The target is a NET domain-containing protein from a viral metagenome.

Target sequence: MSTLTNEEYERRRYFLDDLKILSKTEAFKIYEILKNNNVEYTENSNGIFFDLVKLSKETFDELNKYMEFCHAVRKEQSSRDNEERQAQDLLAQ

Starting minibinder: NPPLYSPRVRALLAELEARGEAYLPLPDPDPGLSPEEQIRRAEAFFEARLRRLREEERRRARAAQ

A model of the two together, with the target as the first chain:
Amino acid sequence: MSTLTNEEYERRRYFLDDLKILSKTEAFKIYEILKNNNVEYTENSNGIFFDLVKLSKETFDELNKYMEFCHAVRKEQSSRDNEERQAQDLLAQ
Amino acid sequence: NPPLYSPRVRALLAELEARGEAYLPLPDPDPGLSPEEQIRRAEAFFEARLRRLREEERRRARAAQ
């Protein structure tokens, strides 16, 4: 029986927070990964539940790799928005 | 676009997450539902899920005795 280290547990905890902010496209990609890896899940009309701790290391690593991509995309978009606001603020001076 | 979460739904989800459950919101396929009805369904769903997990924990505890 594999037991999560404290570090691995914390990585999976951060993943939980990320699930709450996904776009439609991102959420369906996560769902596809779970399905392709035969993860057991329970579905309702608004989403799915799955056991985060029971995920194999390989499946979690695949999910997390995609999530890191999502973070990079959001960070890039936020940086562009901030640069645009800063330019607008300078013009107002 | 995340689903609407009431304070009650957020508390129920936190209890589920503490037990190792993860929830992936998918866009609601029923776009005609009011925000109030979406919240009501979410509360019922999360309550039912938590009840099932607690019962499963009790079954495992009994089997371990």
């Amino acid at each position: 029986m594999s037991t999560l280290t404290n570090e691995e547990y914390e990585r999976r905890r951060y993943f939980l927070d990320d699930l709450k902010i996904l776009s439609k496209t991102e959420a369906f990609k996560i769902y596809e990964i779970l399905k392709n890896n035969n993860v057991e899940y329970t579905e309702n009309s608004n989403g799915i539940f799955f056991d985060l701790v029971k995920l194999s290391k390989e499946t979690f690593d695949e999910l997390n790799k995609y999530m890191e991509f999502c973070h990079a995309v959001r960070k890039e978009q936020s940086s562009r928005d901030n640069e645009e606001r800063q330019a607008q603020d300078l013009l107002a001076q | 676009n995340p689903p609407l979460y009431s304070p009650r739904v957020r508390a129920l989800l936190a209890e589920l997450e503490a037990r190792g459950e993860a929830y992936l919101p998918l866009p609601d396929p029923d776009p005609g539902l009011s925000p109030e009805e979406q919240i009501r369904r979410a509360e019922a769903f999360f309550e039912a899920r938590l009840r099932r997990l607690r019962e499963e924990e009790r079954r495992r505890a009994r089997a371990a005795q």

All structures and binding outcomes here are computed predictions, and none has been tested by experiment.

In the binder's first helix, Glu17 rests against target Leu16 and forms a salt bridge with target Lys20. Will p.Glu17Gln let the binder engage the target more strongly?

No, predicted engagement is weaker, so the starting design remains the incumbent, the best so far. The variant has no reliable modelled pose. Glutamine is similar in size but neutral, which suggests that the charge matters.

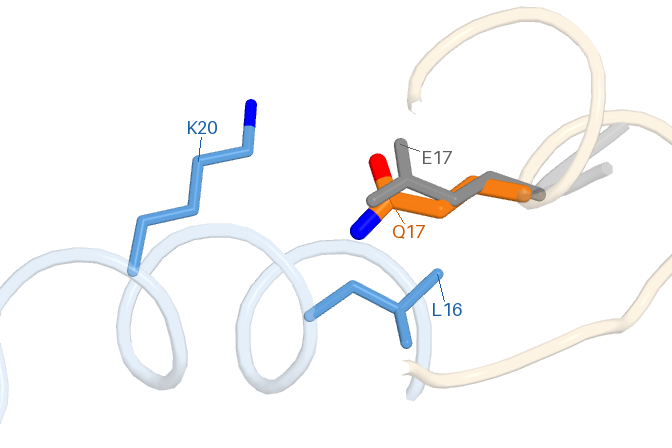
The p.Glu17Gln edit is shown with the old side chain gray, the new one orange, and target Leu16 and Lys20 blue. Only one of the repeated predictions is pictured each time, with dashes for its possible hydrogen bonds; the text goes by what most predictions agree on, which may be fewer bonds.

On the binder's strand, Leu24 nestles among target Ala27, Ile30, Tyr31 and Ile48, and its backbone pairs with that of Ile48. Does p.Leu24Thr disrupt association with the target?

Yes, predicted association is severely disrupted, and the edit is dropped. No dependable pose emerges, but threonine is probably too short and polar for this hydrophobic pocket.

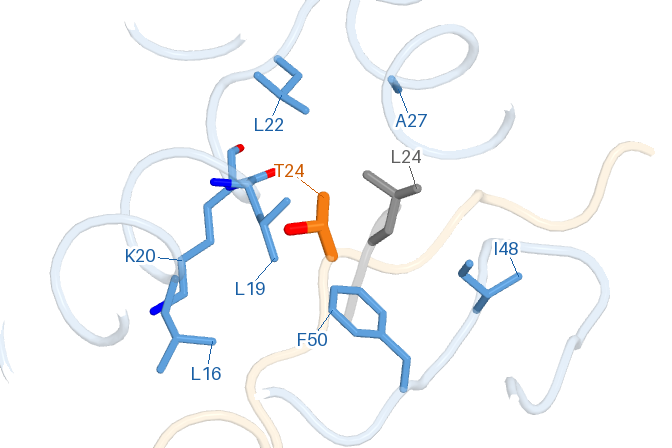
The p.Leu24Thr variant is laid onto the earlier pose, beside target Leu16, Leu19, Lys20, Leu22, Ala27, Ile48 and Phe50.

Binder Leu13, in the first helix, only grazes target Lys20 and Phe49. How does p.Leu13Phe affect recognition of the target?

Predicted recognition suffers greatly, so leucine stays. The variant's placement is uncertain, though a rigid aromatic ring may crowd a space that accommodates leucine.

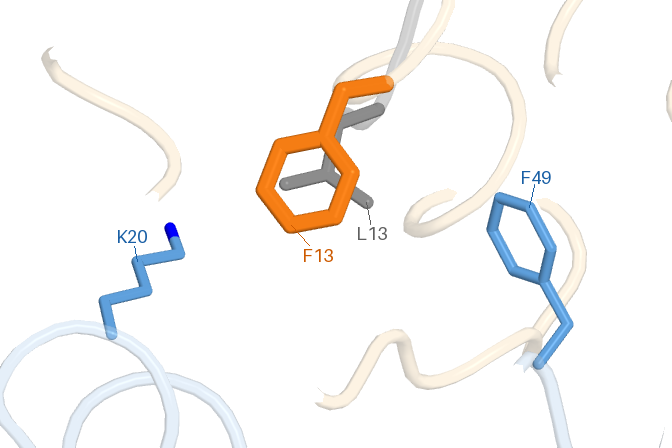
Target Lys20 and Phe49 appear beside p.Leu13Phe.

Binder Glu17 still touches target Leu16 and pairs with target Lys20. Relative to the incumbent, is the p.Glu17Lys variant a tighter or a looser binder?

It is predicted to be far looser, lacks a trustworthy pose and is discarded. Glutamine only removes the attraction to Lys20, whereas lysine probably adds repulsion, which would explain the larger loss.

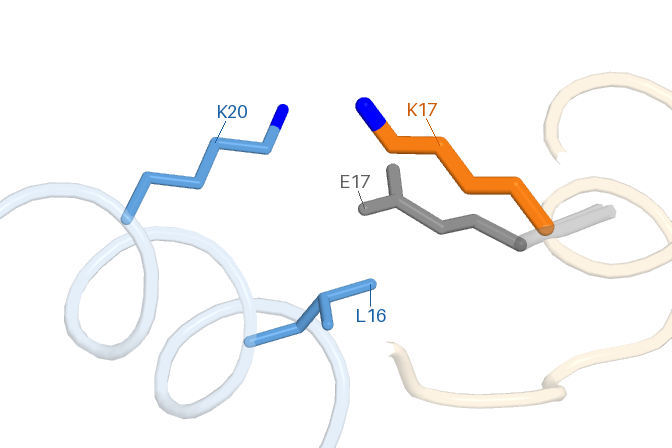
The p.Glu17Lys edit is drawn with target Leu16 and Lys20.

In the binder's second helix, Phe46 leans on target Phe49. Would the p.Phe46Tyr variant bind better or worse than the incumbent?

Predicted binding is worse, and phenylalanine is retained. The new contacts are uncertain, but the added hydroxyl may be costly to bury without a hydrogen-bond partner.

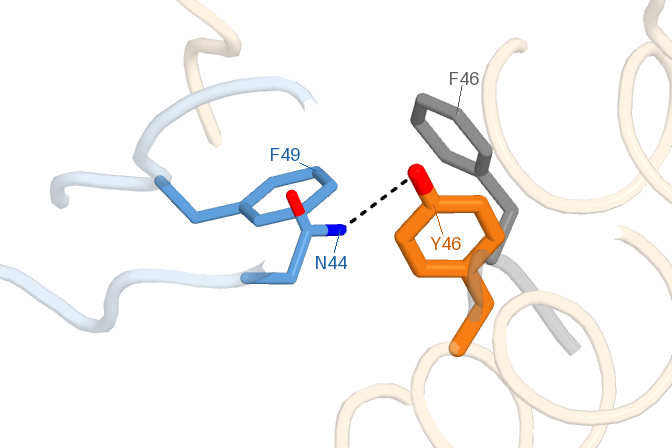
Target Asn44 and Phe49 accompany p.Phe46Tyr.

Asn1, at the binder's amino terminus, makes no lasting contact with the target. In which direction does p.Asn1Ile shift affinity?

In neither: predicted affinity is about the same, and the incumbent stands. Isoleucine also finds no steady partner, so its hydrophobic surface presumably adds nothing.

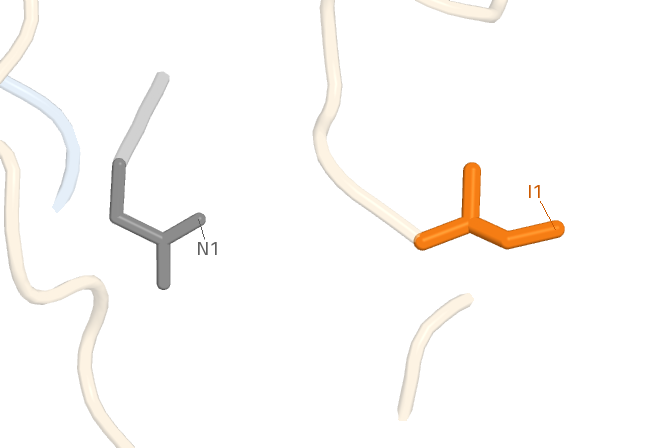
The p.Asn1Ile edit is shown with the old binder laid onto the new pose and no target residue close enough to draw.

Binder Glu17 pairs with target Lys20, and binder Leu24 occupies the hydrophobic pocket. Arg49, in the binder's second helix, hydrogen-bonds to target Thr42 and lies against target Phe49. Will p.Glu17Gln, p.Leu24Phe and p.Arg49Glu together strengthen engagement?

No, modelled engagement weakens, no reliable pose results, and all three are dropped. Since p.Glu17Gln is unfavorable alone, it may contribute, but the effects of the other two cannot be separated.

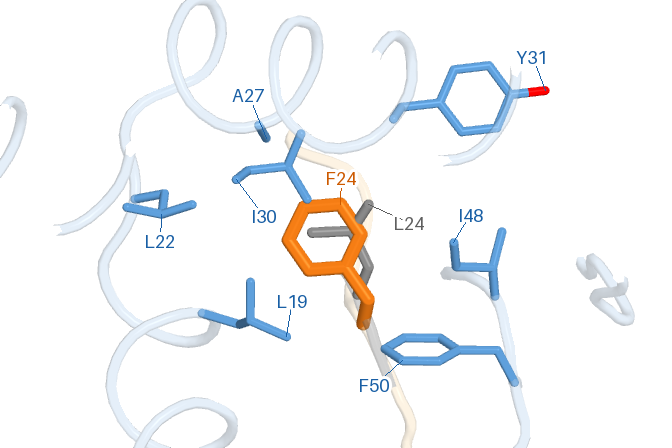
The p.Leu24Phe edit appears among target Leu19, Leu22, Ala27, Ile30, Tyr31, Ile48 and Phe50.

Binder Asn1 remains without a steady partner on the target. Does p.Asn1Asp disrupt association?

No, predicted association is essentially unaffected, and the incumbent is kept. Aspartate makes no stable contact either. With both a hydrophobic and an acidic replacement tolerated, this position appears to lie outside the interface.

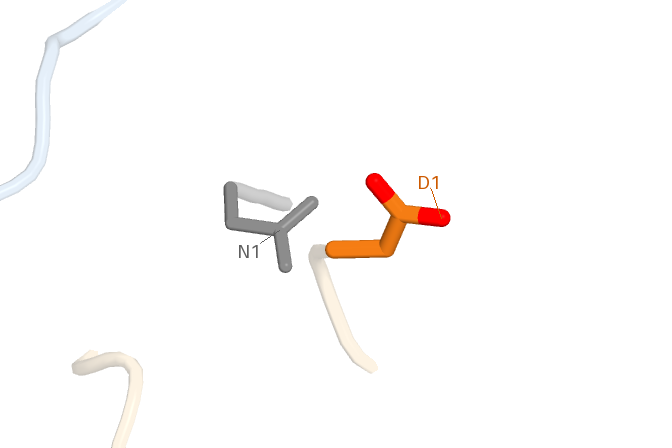
For p.Asn1Asp, the old binder is laid onto the new pose, with no target residue near enough to show.

Binder Tyr23 lies along target Gly47, Ile48 and Phe49 and hydrogen-bonds to the target backbone at Asn46 and Gly47. Binder Leu24 fills its pocket, while binder Asp28 has no steady contact. What do p.Tyr23Trp, p.Leu24Met and p.Asp28Glu together do to recognition?

Recognition is predicted to suffer, and none is carried forward. Without a dependable pose, the cause is unclear. Tryptophan lacks tyrosine's hydroxyl and methionine is more flexible than leucine, but no single edit can be blamed.

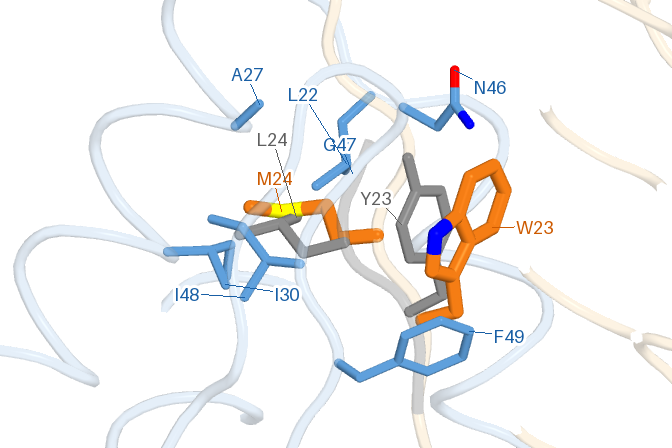
The p.Leu24Met and p.Tyr23Trp edits are drawn with target Leu22, Ala27, Ile30, Asn46, Gly47, Ile48 and Phe49.

In the loop after the binder's strand, Pro27 touches target Lys24 and Phe28. Is the p.Pro27Leu variant a tighter or a looser binder than the incumbent?

It is predicted to be tighter and becomes the incumbent. Leu27 settles against target Asn46 and forms a backbone-to-backbone hydrogen bond with it. Binder Asp28 also gains a backbone hydrogen bond to Asn46, while binder Tyr23 loses its bond there. Proline has no amide hydrogen and restricts the chain, so replacing it probably lets the loop pair more fully with the target.

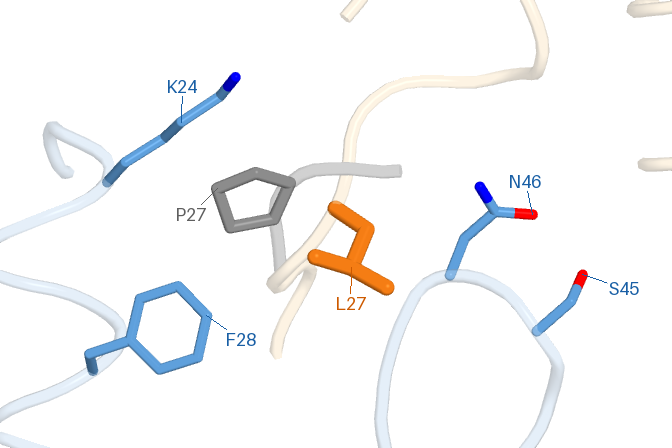
Target Lys24, Phe28, Ser45 and Asn46 are shown around p.Pro27Leu.

Glu21, on the binder's strand, only brushes target Leu16, Phe49, Phe50 and Asp51. Would the p.Glu21Gln variant bind better or worse than the incumbent?

Predicted binding is better, and the edit is adopted. Gln21 contacts target Phe49 and Asp51, hydrogen-bonding to the latter. Binder Leu27 now reaches target Phe28, and binder Phe45 reaches target Thr42 and Glu43. The neutral amide likely relieves repulsion from Asp51, whereas the same swap at binder position 17 gives up a salt bridge.

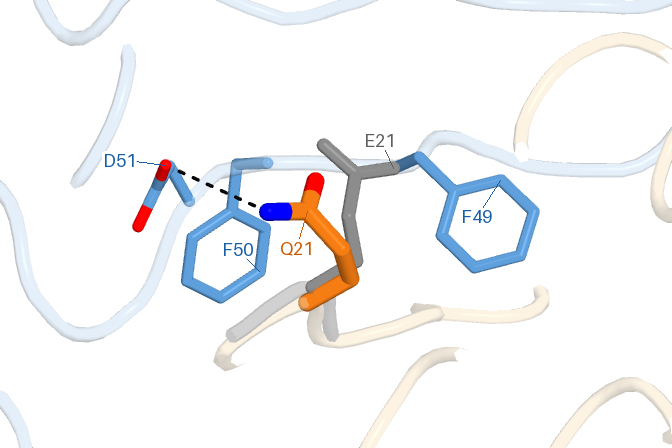
The p.Glu21Gln edit appears beside target Phe49, Phe50 and Asp51.

The binder's helical residues Glu15 and Ala42 lack steady target contacts, while its Arg49 hydrogen-bonds to target Thr42 and rests on target Phe49. In which direction do p.Glu15Arg, p.Ala42Thr and p.Arg49Phe together shift affinity?

Upward: predicted affinity rises, and all three join the incumbent. Binder Arg15 and Thr42 make no lasting target contact, but the new phenylalanine sits against target Thr42 and Phe49. Binder Tyr23 gains a hydrogen bond to target Asn44, and binder Leu27 leaves target Phe28. Aromatic packing is a plausible explanation, though this round does not isolate it.

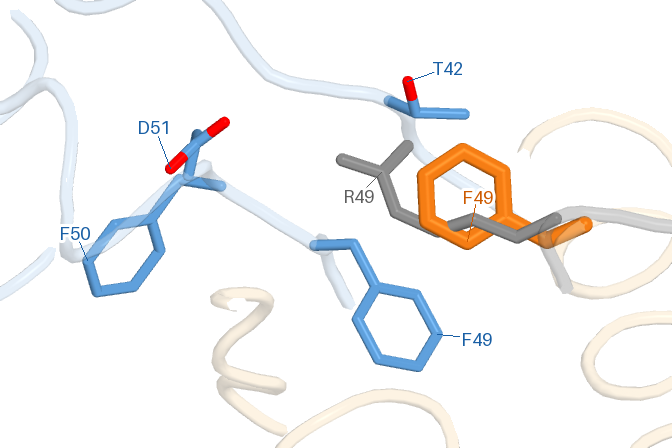
The p.Arg49Phe edit is drawn with target Thr42, Phe49, Phe50 and Asp51.

Binder Leu16 touches target Phe49, and binder Pro25 skims target Leu19, Ala27, Asn46 and Gly47. Binder Phe45, in the second helix, covers target Thr42, Glu43, Asn44 and Phe49. Will p.Leu16Phe, p.Pro25Ala and p.Phe45His together let the binder engage more strongly?

No, predicted engagement is far weaker, and the set is rejected. Phe16 and Ala25 largely keep their predecessors' contacts, but His45 trades the whole patch for target Asn46. Binder Leu13 and Gln21 also lose contact with target Phe49. Reduced packing around that ring may outweigh new hydrogen bonds from binder Gly20 and Tyr23, although each edit's share is unknown.

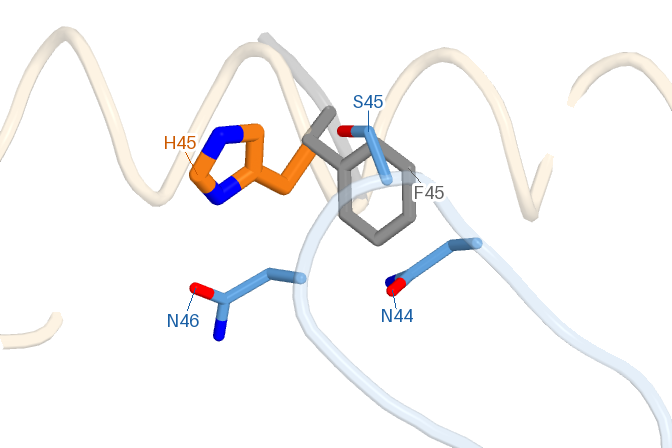
The p.Phe45His edit appears with target Asn44, Ser45 and Asn46, with the old binder laid onto the new pose.

Binder Leu24 still sits among target Ala27, Ile30, Tyr31 and Ile48. Does p.Leu24Tyr disrupt association?

Yes, computed association is badly disrupted, so leucine stays. The variant cannot be placed reliably, but tyrosine is probably too bulky and its hydroxyl hard to bury. Taken with the threonine result, this suggests a pocket selective for both size and hydrophobicity.

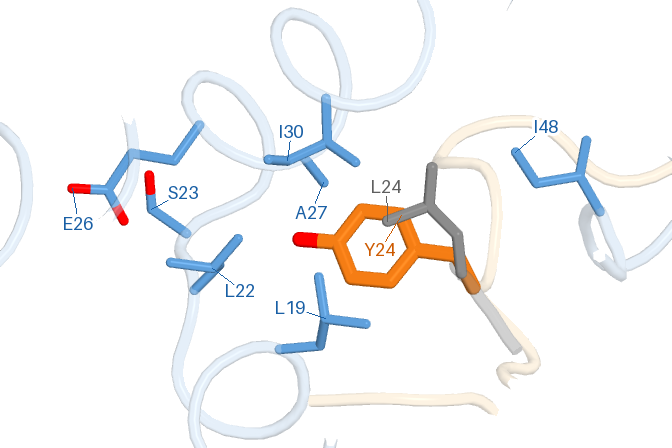
Target Leu19, Leu22, Ser23, Glu26, Ala27, Ile30 and Ile48 are drawn around p.Leu24Tyr.

Binder Leu27 lies against target Asn46 and pairs with its backbone. What effect does p.Leu27Pro have on recognition?

Predicted recognition suffers, and the incumbent holds. Proline regains target Lys24 and Phe28, but binder positions 27 and 28 lose their backbone hydrogen bonds to Asn46, and binder Leu26 parts from target Ile48. This reversal supports the idea that backbone pairing is worth more here than proline's packing.

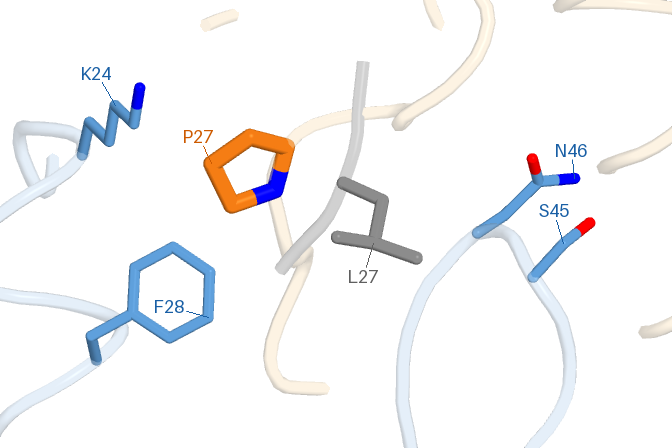
The p.Leu27Pro edit is shown with target Lys24, Phe28, Ser45 and Asn46.

In the incumbent's loop, Asp28 forms a salt bridge with target Lys24 and a backbone hydrogen bond to target Asn46. Is the p.Asp28Met variant a tighter or a looser binder?

It is predicted to be far looser and is discarded. Methionine touches Lys24, but both polar links vanish. Aspartate, which has no steady contact in the starting design, seems to have become an anchor for the edited loop.

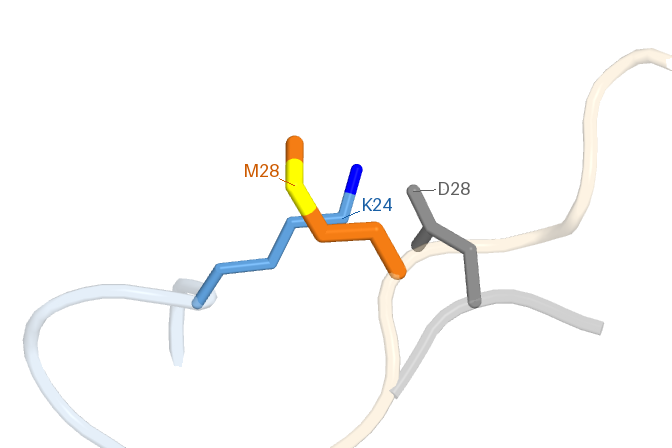
Target Lys24 appears beside p.Asp28Met.

The best design overall carries p.Glu15Arg, p.Glu21Gln, p.Pro27Leu, p.Ala42Thr and p.Arg49Phe. Its interface is modelled with confidence, and it is predicted to bind far better than the starting design.

Final sequence: NPPLYSPRVRALLARLEARGQAYLPLLDPDPGLSPEEQIRRTEAFFEAFLRRLREEERRRARAAQ

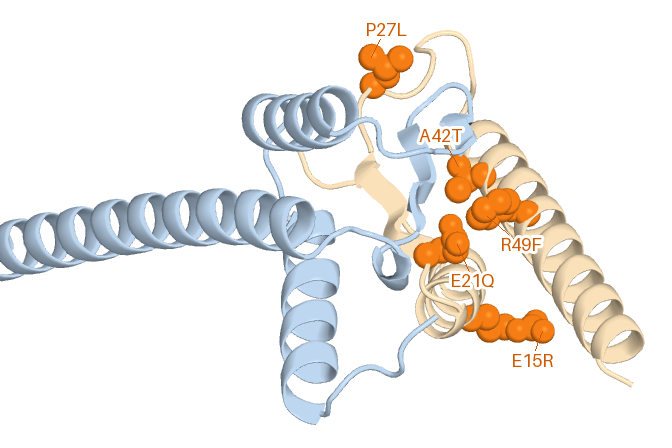
The whole final complex shows the target in pale blue, the binder in pale orange, and side chains that differ from the start as orange spheres.

The predictions favor a binder whose backbone, at positions 20, 22, 24, 26 and 27, pairs with target Leu52, Phe50, Ile48 and Asn46. Binder position 24 favors leucine for the hydrophobic pocket, with Leu26 packing alongside. Target Phe49 is best surrounded by aliphatic and aromatic side chains, here binder Leu13, Leu16, Tyr23, Phe45, Phe46 and Phe49. Acidic residues are favored at binder positions 17 and 28, opposite target Lys20 and Lys24, and a neutral amide at 21, near target Asp51.

On the binder, the predictions argue against threonine or tyrosine at 24, phenylalanine at 13, tyrosine at 46, proline at 27, and removing the negative charge at 17 or 28.